The target was a copper-binding protein from Pseudomonadota.

Target sequence: MNRWIAALTLATSAVLAAAPAQAQSTDAEVMKIDKPQQKITLKHGEIKNLDMPPMTMVFRVQDAGMLDAVKVGDKVKFDADKVGGQYTVTKLAPAR

Starting antibody Fv, with heavy (HC) and light (LC) chains each numbered sequentially: VH: EVTLKESGPALVKPTQTLTLTCTFSGFSLSTKNLVYGWIRQPPGKALEWLANIYSNDKIYYNPSLKNRLTISKDTSKNQVVLTMTNMDPVDTATYYCARTDFGAPDVWGQGTMVTVSS VL: DIQMTQSPSSLSASVGDRVTITCLASEDINDLLAWYQQKPGKAPKLLIYAAEFLESGVPSRFSGSGSGTDYTLTISSLQPEDFATYYCQQSFSTPLTFGGGTKVEIK

Predicted starting complex, target first:
Amino acid sequence: MNRWIAALTLATSAVLAAAPAQAQSTDAEVMKIDKPQQKITLKHGEIKNLDMPPMTMVFRVQDAGMLDAVKVGDKVKFDADKVGGQYTVTKLAPAR
Amino acid sequence: EVTLKESGPALVKPTQTLTLTCTFSGFSLSTKNLVYGWIRQPPGKALEWLANIYSNDKIYYNPSLKNRLTISKDTSKNQVVLTMTNMDPVDTATYYCARTDFGAPDVWGQGTMVTVSS
Amino acid sequence: DIQMTQSPSSLSASVGDRVTITCLASEDINDLLAWYQQKPGKAPKLLIYAAEFLESGVPSRFSGSGSGTDYTLTISSLQPEDFATYYCQQSFSTPLTFGGGTKVEIK
């Protein structure tokens, strides 16, 4: 059972100062992208919600469109969770 | 150049406590996203993981040995220390310290042989 | 605990041969698999991390492949310095566990 989706994110303006619950953003570098299989390989820092140390590993992506905004070599921030028994990226954005 | 060097006694009597020190050169233990650990190898046998400590001080122990192991980090001395209580002749092994950079131990010490006998 | 079953336990090969070593995990380890080379009296040396990525300074004749539970180390053209024992290791869950090793000997 996946409970990760309870966190809510921010508004674009100060009017939604209600902080989302614990949105954990992890730093990573994109090592490989496999769009046909909807996979991304990330050299990532610690993922606290998964009790996962820094490592390089493959993730499924929750939404294929996430892969269109990044390329190999990019620094990114991401969130991950276990979805259907598979480590899955649930949010992905370029870092900057 | 990054190097790791294990130090400690070569001979320990049964029931004694083993203390091993790993000294790092060429980088700081305060570097983010690194993991430091200990692995042992009995003569002629496979490698066995003992413990890891992260740069943020989170610790993981091999569950089969967790009541006997303590790992700690001294950033000012650039050292990681392993203590293992109640040594037994079956604990005779070469003990390695290692650094993990994003997924696997990429730098290993030369190892130190520890013999446990009367 | 995740068991790592390595095969074969030993093999004999000639210089120039293609050598394949397999590692089976008792459950899916999400490509968190490393390969090491160890020569007698020496520390292990990392060859491959995350199943397929070559560690810096490792010759390109070494390659890793696989996913899920099934992983393979390949040496495309065996060299004299490649006669050693090879280990796989999973880092998906604690305890971190190693395969039993594959000794590659000269024929």

Every structure and outcome came from a prediction model, with nothing measured in the lab.

## Trial 1: HC 58

HC K58→R replaced a CDR-H2 lysine that formed a salt bridge with target D51. The replacement was predicted to be neutral, so the starting sequence remained the working design. In a shifted pose, arginine paired with both target E46 and D51, suggesting that either positive side chain suited this acidic patch.

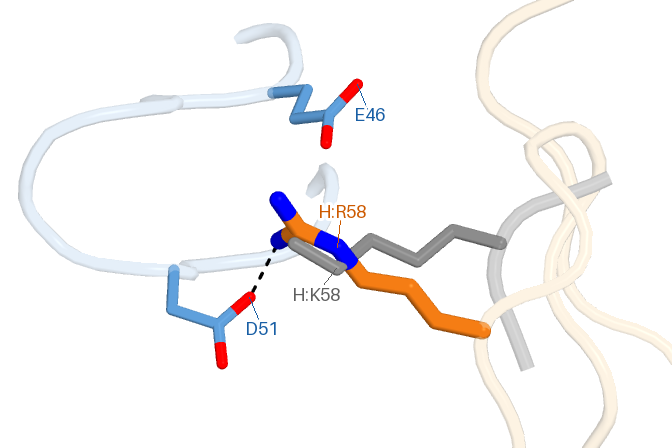
HC K58→R, with the old side chain in gray, the new one in orange, and target E46 and D51 in blue. Each close-up shows one of several predicted models, with close polar atoms joined by dashes; only those that persist from model to model count as bonds in the text.

## Trial 2: HC 33 and LC 55

HC N33→S shortened a CDR-H1 residue resting against target P54, while LC E55→Q removed a charge that had no steady target contact. The modelled interface improved, and both replacements were carried forward. The pose shifted, but serine still touched P54 and glutamine found no lasting partner. The contacts explained neither the gain nor which replacement supplied it.

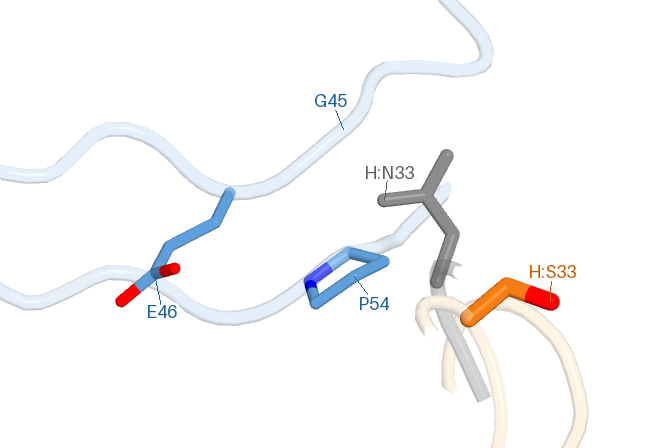
HC N33→S beside target G45, E46 and P54.

## Trial 3: HC 33

HC S33→T added a methyl group to the serine touching target P54. By the model, this variant was less likely to bind, and serine stayed. Threonine still met P54, but the pose moved: HC K58 gained packing against target D51, and LC E52 lost its packing against target K32. A branch so near the backbone may have fitted awkwardly.

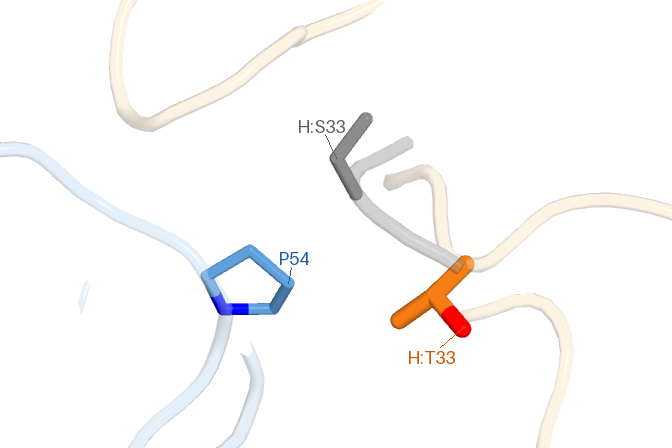
HC S33→T near target P54, with the old binder laid onto the new pose.

## Trial 4: HC 33, HC 102 and LC 30

HC S33→V, at the target P54 contact, came with HC F102→P and LC N30→R. HC F102, in CDR-H3, lay against target K43, H44, P54 and M55 and shared a backbone hydrogen bond with target T56. LC N30 hydrogen-bonded to the backbone of target V58.

The set was predicted to be strongly deleterious and was dropped. No reliable pose emerged. Proline lacks both an aromatic ring and a backbone NH, making it a plausible cause, though its effect was not isolated.

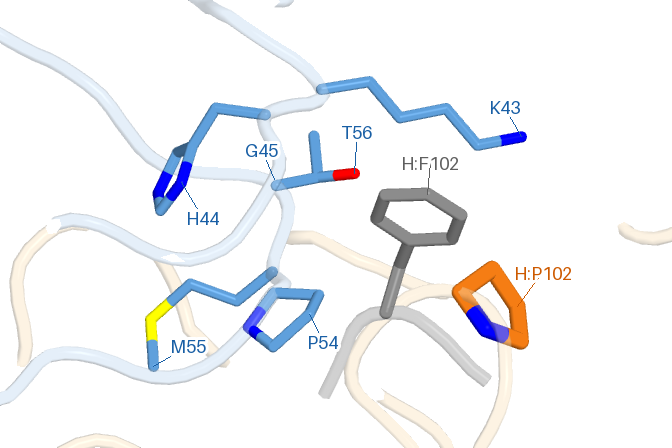
HC F102→P laid onto the earlier pose, near target K43, H44, P54, M55 and T56.

## Trial 5: HC 33, LC 32 and LC 92

This trial combined HC S33→R, LC L32→D and LC F92→L. The serine touched target P54, the leucine sat against target M55 and M57, and the phenylalanine had no consistent partner at this stage. Predicted binding became far less likely, so none was kept. The model could not place the antibody with confidence. Burying aspartate against nonpolar methionines may have been costly, but the other replacements could also have contributed.

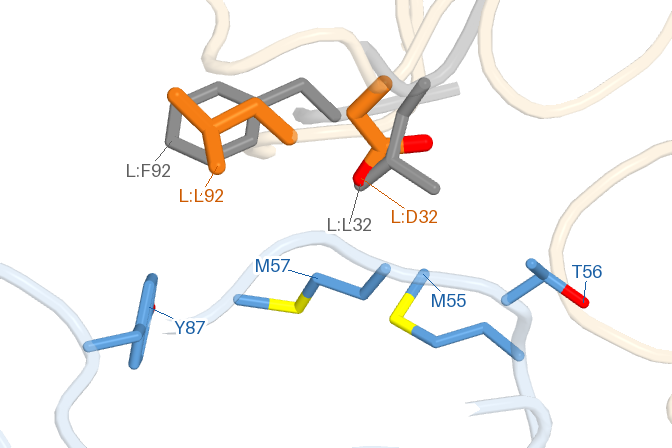
LC L32→D and LC F92→L with target M55, T56, M57 and Y87.

## Trial 6: HC 58 and LC 50

HC K58→R, at the salt bridge to target D51, was paired with LC A50→L, which enlarged an alanine lying against target T56. The modelled interface deteriorated sharply, and the working design stood. There was no dependable pose to inspect. Since the arginine alone had been neutral in the starting design, leucine was the likelier cause, perhaps crowding a space suited to a methyl group.

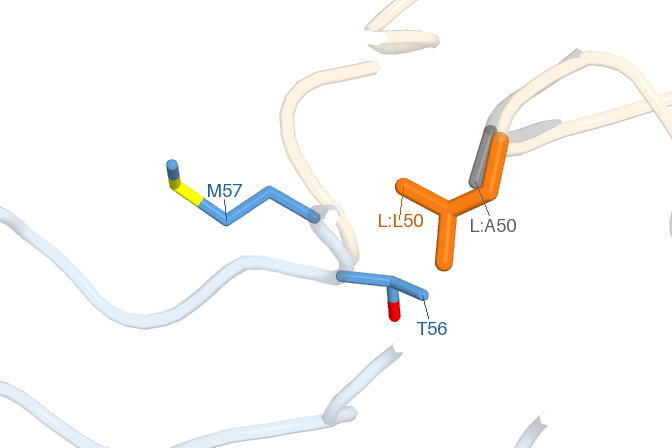
LC A50→L laid onto the earlier pose, beside target T56 and M57.

## Trial 7: HC 58, LC 30 and LC 52

HC K58→Y and LC E52→W replaced the salt-bridge partners of target D51 and K32, respectively, while LC N30→L replaced the amide bonded to the backbone of target V58. Together they were predicted to be highly deleterious and were discarded. The binding arrangement became uncertain. Exchanging charged and polar groups for largely hydrophobic ones probably left target groups unsatisfied, although no single loss could be blamed.

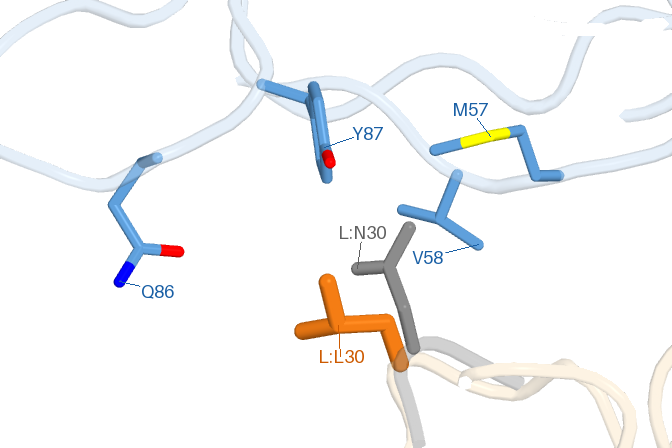
LC N30→L laid onto the earlier pose, near target M57, V58, Q86 and Y87.

## Trial 8: HC 54

HC Y54→F removed the hydroxyl from a CDR-H2 ring resting on target P53. The model rated binding about equally likely, and tyrosine was retained. Phenylalanine preserved the P53 contact, while HC F102 gained a backbone hydrogen bond to target T56. Aromatic faces pack well against proline, so the hydroxyl appeared dispensable.

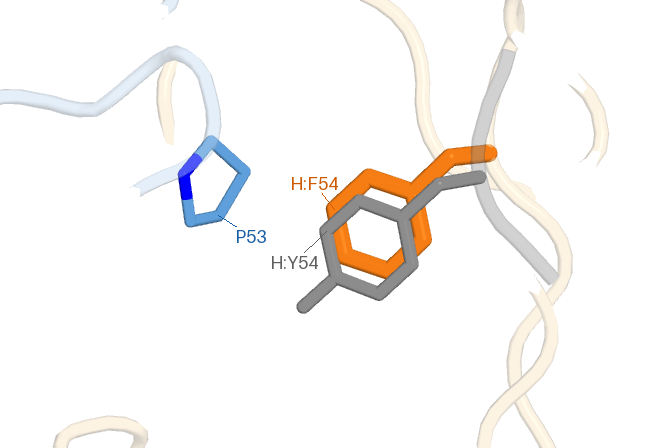
HC Y54→F beside target P53.

## Trial 9: HC 54 and LC 32

HC Y54→I replaced the ring on target P53, and LC L32→E replaced the leucine against target M55 and M57. The variant was much less likely to bind, by the model, and was set aside. It had no trustworthy pose. As in trial 5, an acid facing the methionines was a reasonable suspect, but losing the ring may also have mattered.

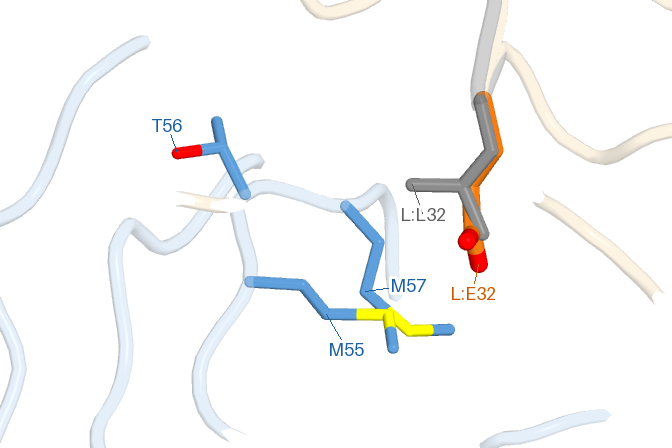
LC L32→E laid onto the earlier pose, facing target M55, T56 and M57.

## Trial 10: LC 30 and LC 53

LC N30→L changed the hydrogen-bond partner of target V58, and LC F53→L changed a CDR-L2 ring contacting target M31 and T41. A large deterioration of the modelled interface followed, and neither was adopted. New contacts could not be assigned reliably. Leucine offers neither an amide nor a flat aromatic face, so either loss could have been responsible.

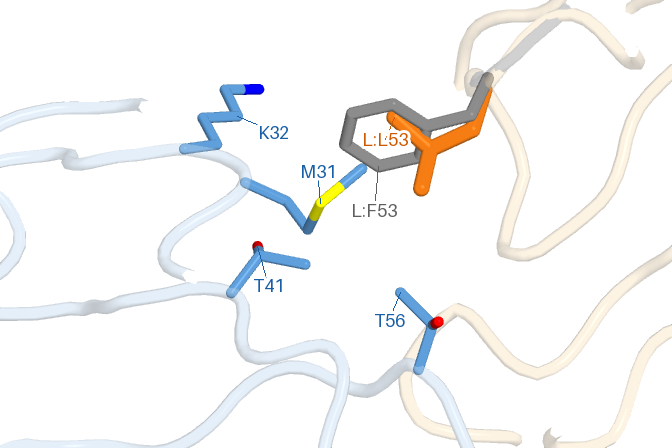
LC F53→L laid onto the earlier pose, near target M31, K32, T41 and T56.

## Trial 11: HC 102 and LC 92

HC F102→I replaced the ring spanning target K43, H44, P54 and M55, alongside LC F92→Q at a position without a steady contact. The pair was predicted to be severely deleterious, leaving the working design unchanged. The model settled on no clear pose. Isoleucine may have covered the ring's patch poorly, though a cost from glutamine could not be excluded.

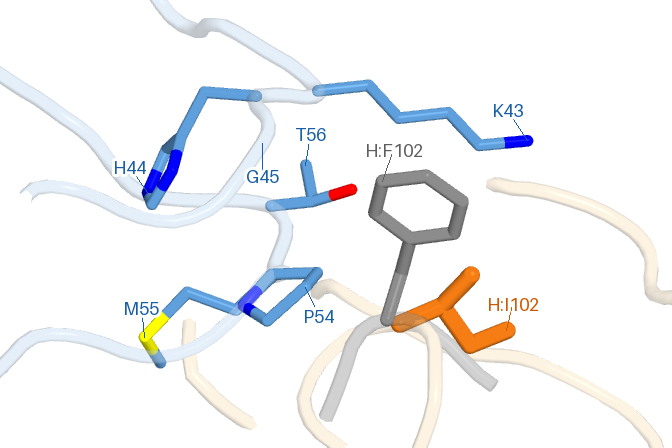
HC F102→I among target K43, H44, P54, M55 and T56.

## Trial 12: LC 30, LC 53 and LC 92

LC N30→D altered the amide bonded to target V58, LC F53→L altered the ring on target M31 and T41, and LC F92→Y added a hydroxyl to a ring with no regular partner. The model judged binding far less likely, and all were dropped. No convincing pose remained. Aspartate's charged side chain cannot donate a hydrogen bond as asparagine's can. However, this trial and trial 10 both changed LC 30 and LC 53, so their effects stayed entangled.

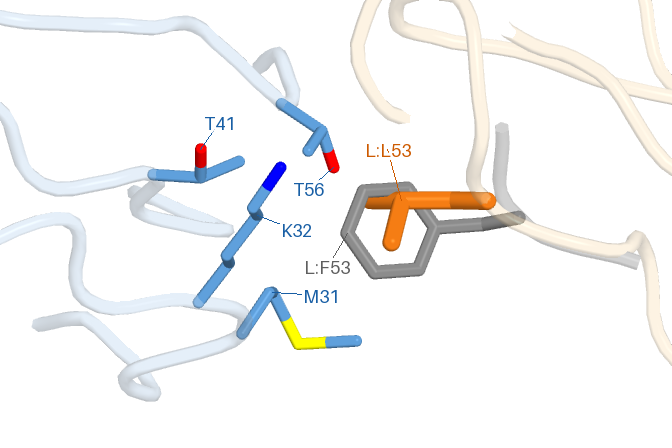
LC F53→L with target M31, K32, T41 and T56.

## Trial 13: LC 32

LC L32→V shortened the CDR-L1 side chain against target M55 and M57. The modelled interface improved greatly, and valine entered the working design.

Valine kept both methionine contacts. Nearby, LC N30 gained packing against target M57 and a backbone-to-backbone hydrogen bond with target V58. HC K58 added a salt bridge to target E46, while HC S33 now only grazed target P54. A smaller, still nonpolar residue probably let the loop settle closer, a reading consistent with the poor showing of the variants carrying acids here.

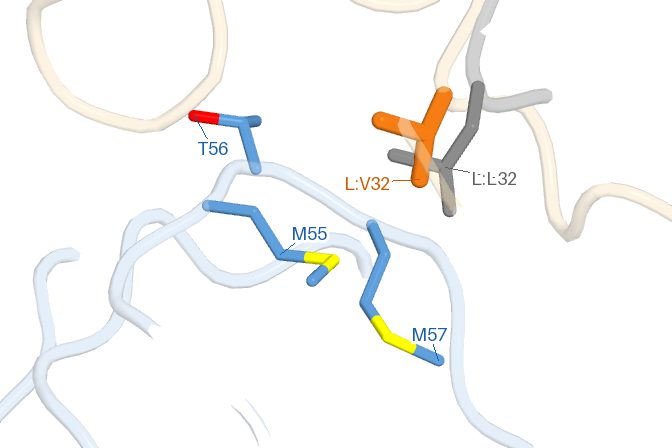
LC L32→V beside target M55, T56 and M57.

## Trial 14: HC 33, HC 35 and HC 105

HC S33→N lengthened the residue grazing target P54. It came with HC V35→G and HC P105→S, at positions lacking steady target contacts. The combination was predicted to be beneficial, and all three were carried forward.

Asparagine packed against P54, while the other two still had no lasting partner. HC Y60 gained contact with target P53, and LC F53 lost contact with target T41. Asparagine's reach may have helped, or the other replacements may have let the loops adjust. The reverse change at HC 33 had accompanied a gain in trial 2, another reason not to credit asparagine alone.

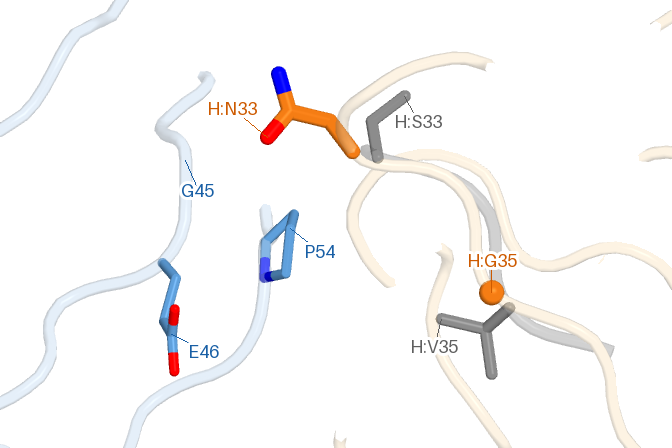
HC S33→N and HC V35→G with target G45, E46 and P54.

## Trial 15: HC 31

HC T31→S trimmed a CDR-H1 residue that made no sustained contact with the target. The modelled interface was essentially unchanged, and threonine stayed. Serine made no such contact either, so the missing methyl probably had little role.

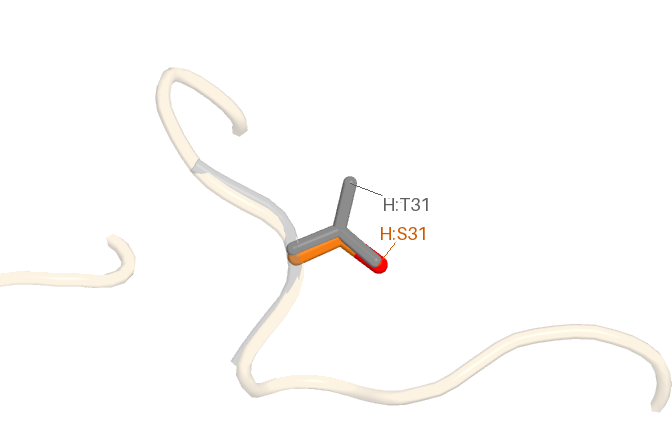
HC T31→S, with no target residue close enough to be drawn.

## Trial 16: HC 33, HC 54 and HC 102

HC N33→L, HC Y54→I and HC F102→I changed residues that all touched target P54. The tyrosine also met target P53, and the phenylalanine met target K43, H44 and M55. By the model, binding became less likely, and the set was not kept.

HC L33 still touched P54, but HC I54 had no steady contact. HC I102 retained target K43, M55 and the backbone bond to T56, while losing H44 and P54. The isoleucines seemed to lack the rings' reach, though no replacement was isolated.

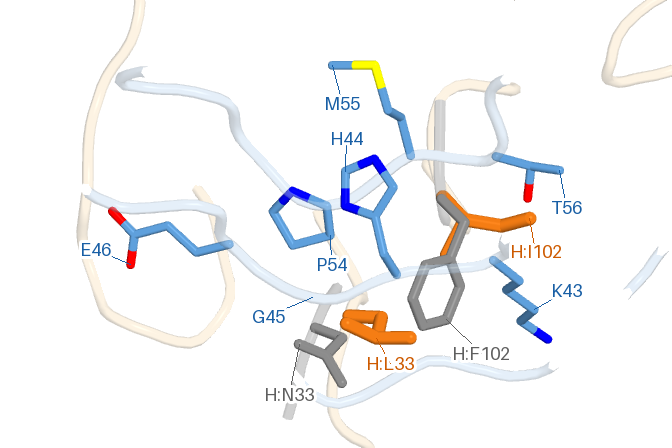
HC F102→I and HC N33→L near target K43, H44, E46, P54, M55 and T56.

## The final design and the target's preferences

The best design came from trial 14 and was far more likely to bind than the start, by the model, with a confidently predicted interface. It carried HC V35→G, HC P105→S, LC L32→V and LC E55→Q, with HC 33 back at asparagine.

Final sequence: VH: EVTLKESGPALVKPTQTLTLTCTFSGFSLSTKNLGYGWIRQPPGKALEWLANIYSNDKIYYNPSLKNRLTISKDTSKNQVVLTMTNMDPVDTATYYCARTDFGASDVWGQGTMVTVSS VL: DIQMTQSPSSLSASVGDRVTITCLASEDINDVLAWYQQKPGKAPKLLIYAAEFLQSGVPSRFSGSGSGTDYTLTISSLQPEDFATYYCQQSFSTPLTFGGGTKVEIK

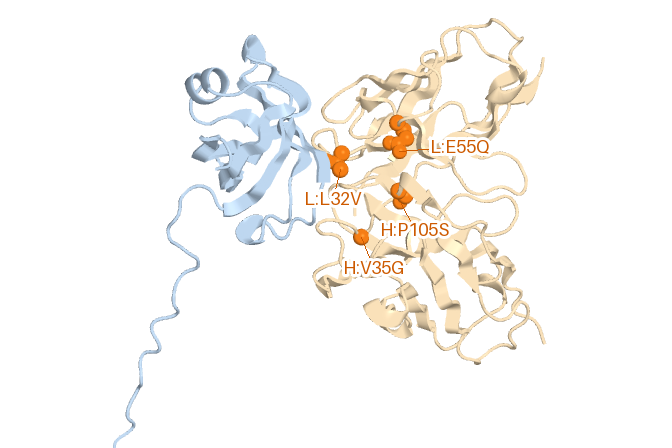
The final complex, with the target pale blue, the binder pale orange, and side chains differing from the start as orange spheres.

The predictions most clearly favored a compact nonpolar residue at LC 32, with valine preferred to leucine against target M55 and M57. Combined replacements gave less direct support for a small residue at LC 50 against target T56, and for aromatic rings at HC 102, across target K43, H44, P54 and M55, and at HC 54, beside target P53 and P54. Tyrosine and phenylalanine served about equally at HC 54. LC F53 on target M31 and LC F92 on target M52, M57 and Y87 extended the final packing.

Polar contacts surrounded this core. HC F102 and LC N30 made backbone hydrogen bonds with target T56 and V58, respectively. Salt bridges joined HC K58 to target D51, HC K32 to target D27, and LC E52 to target K32, while HC N56 and HC Y60 hydrogen-bonded to target E46 and D51.

The predictions disfavored threonine at HC 33 and, more tentatively, acids facing the methionines, bulk at LC 50, aliphatic substitutes for the contacting rings, and removal of the LC N30 amide or the paired charges.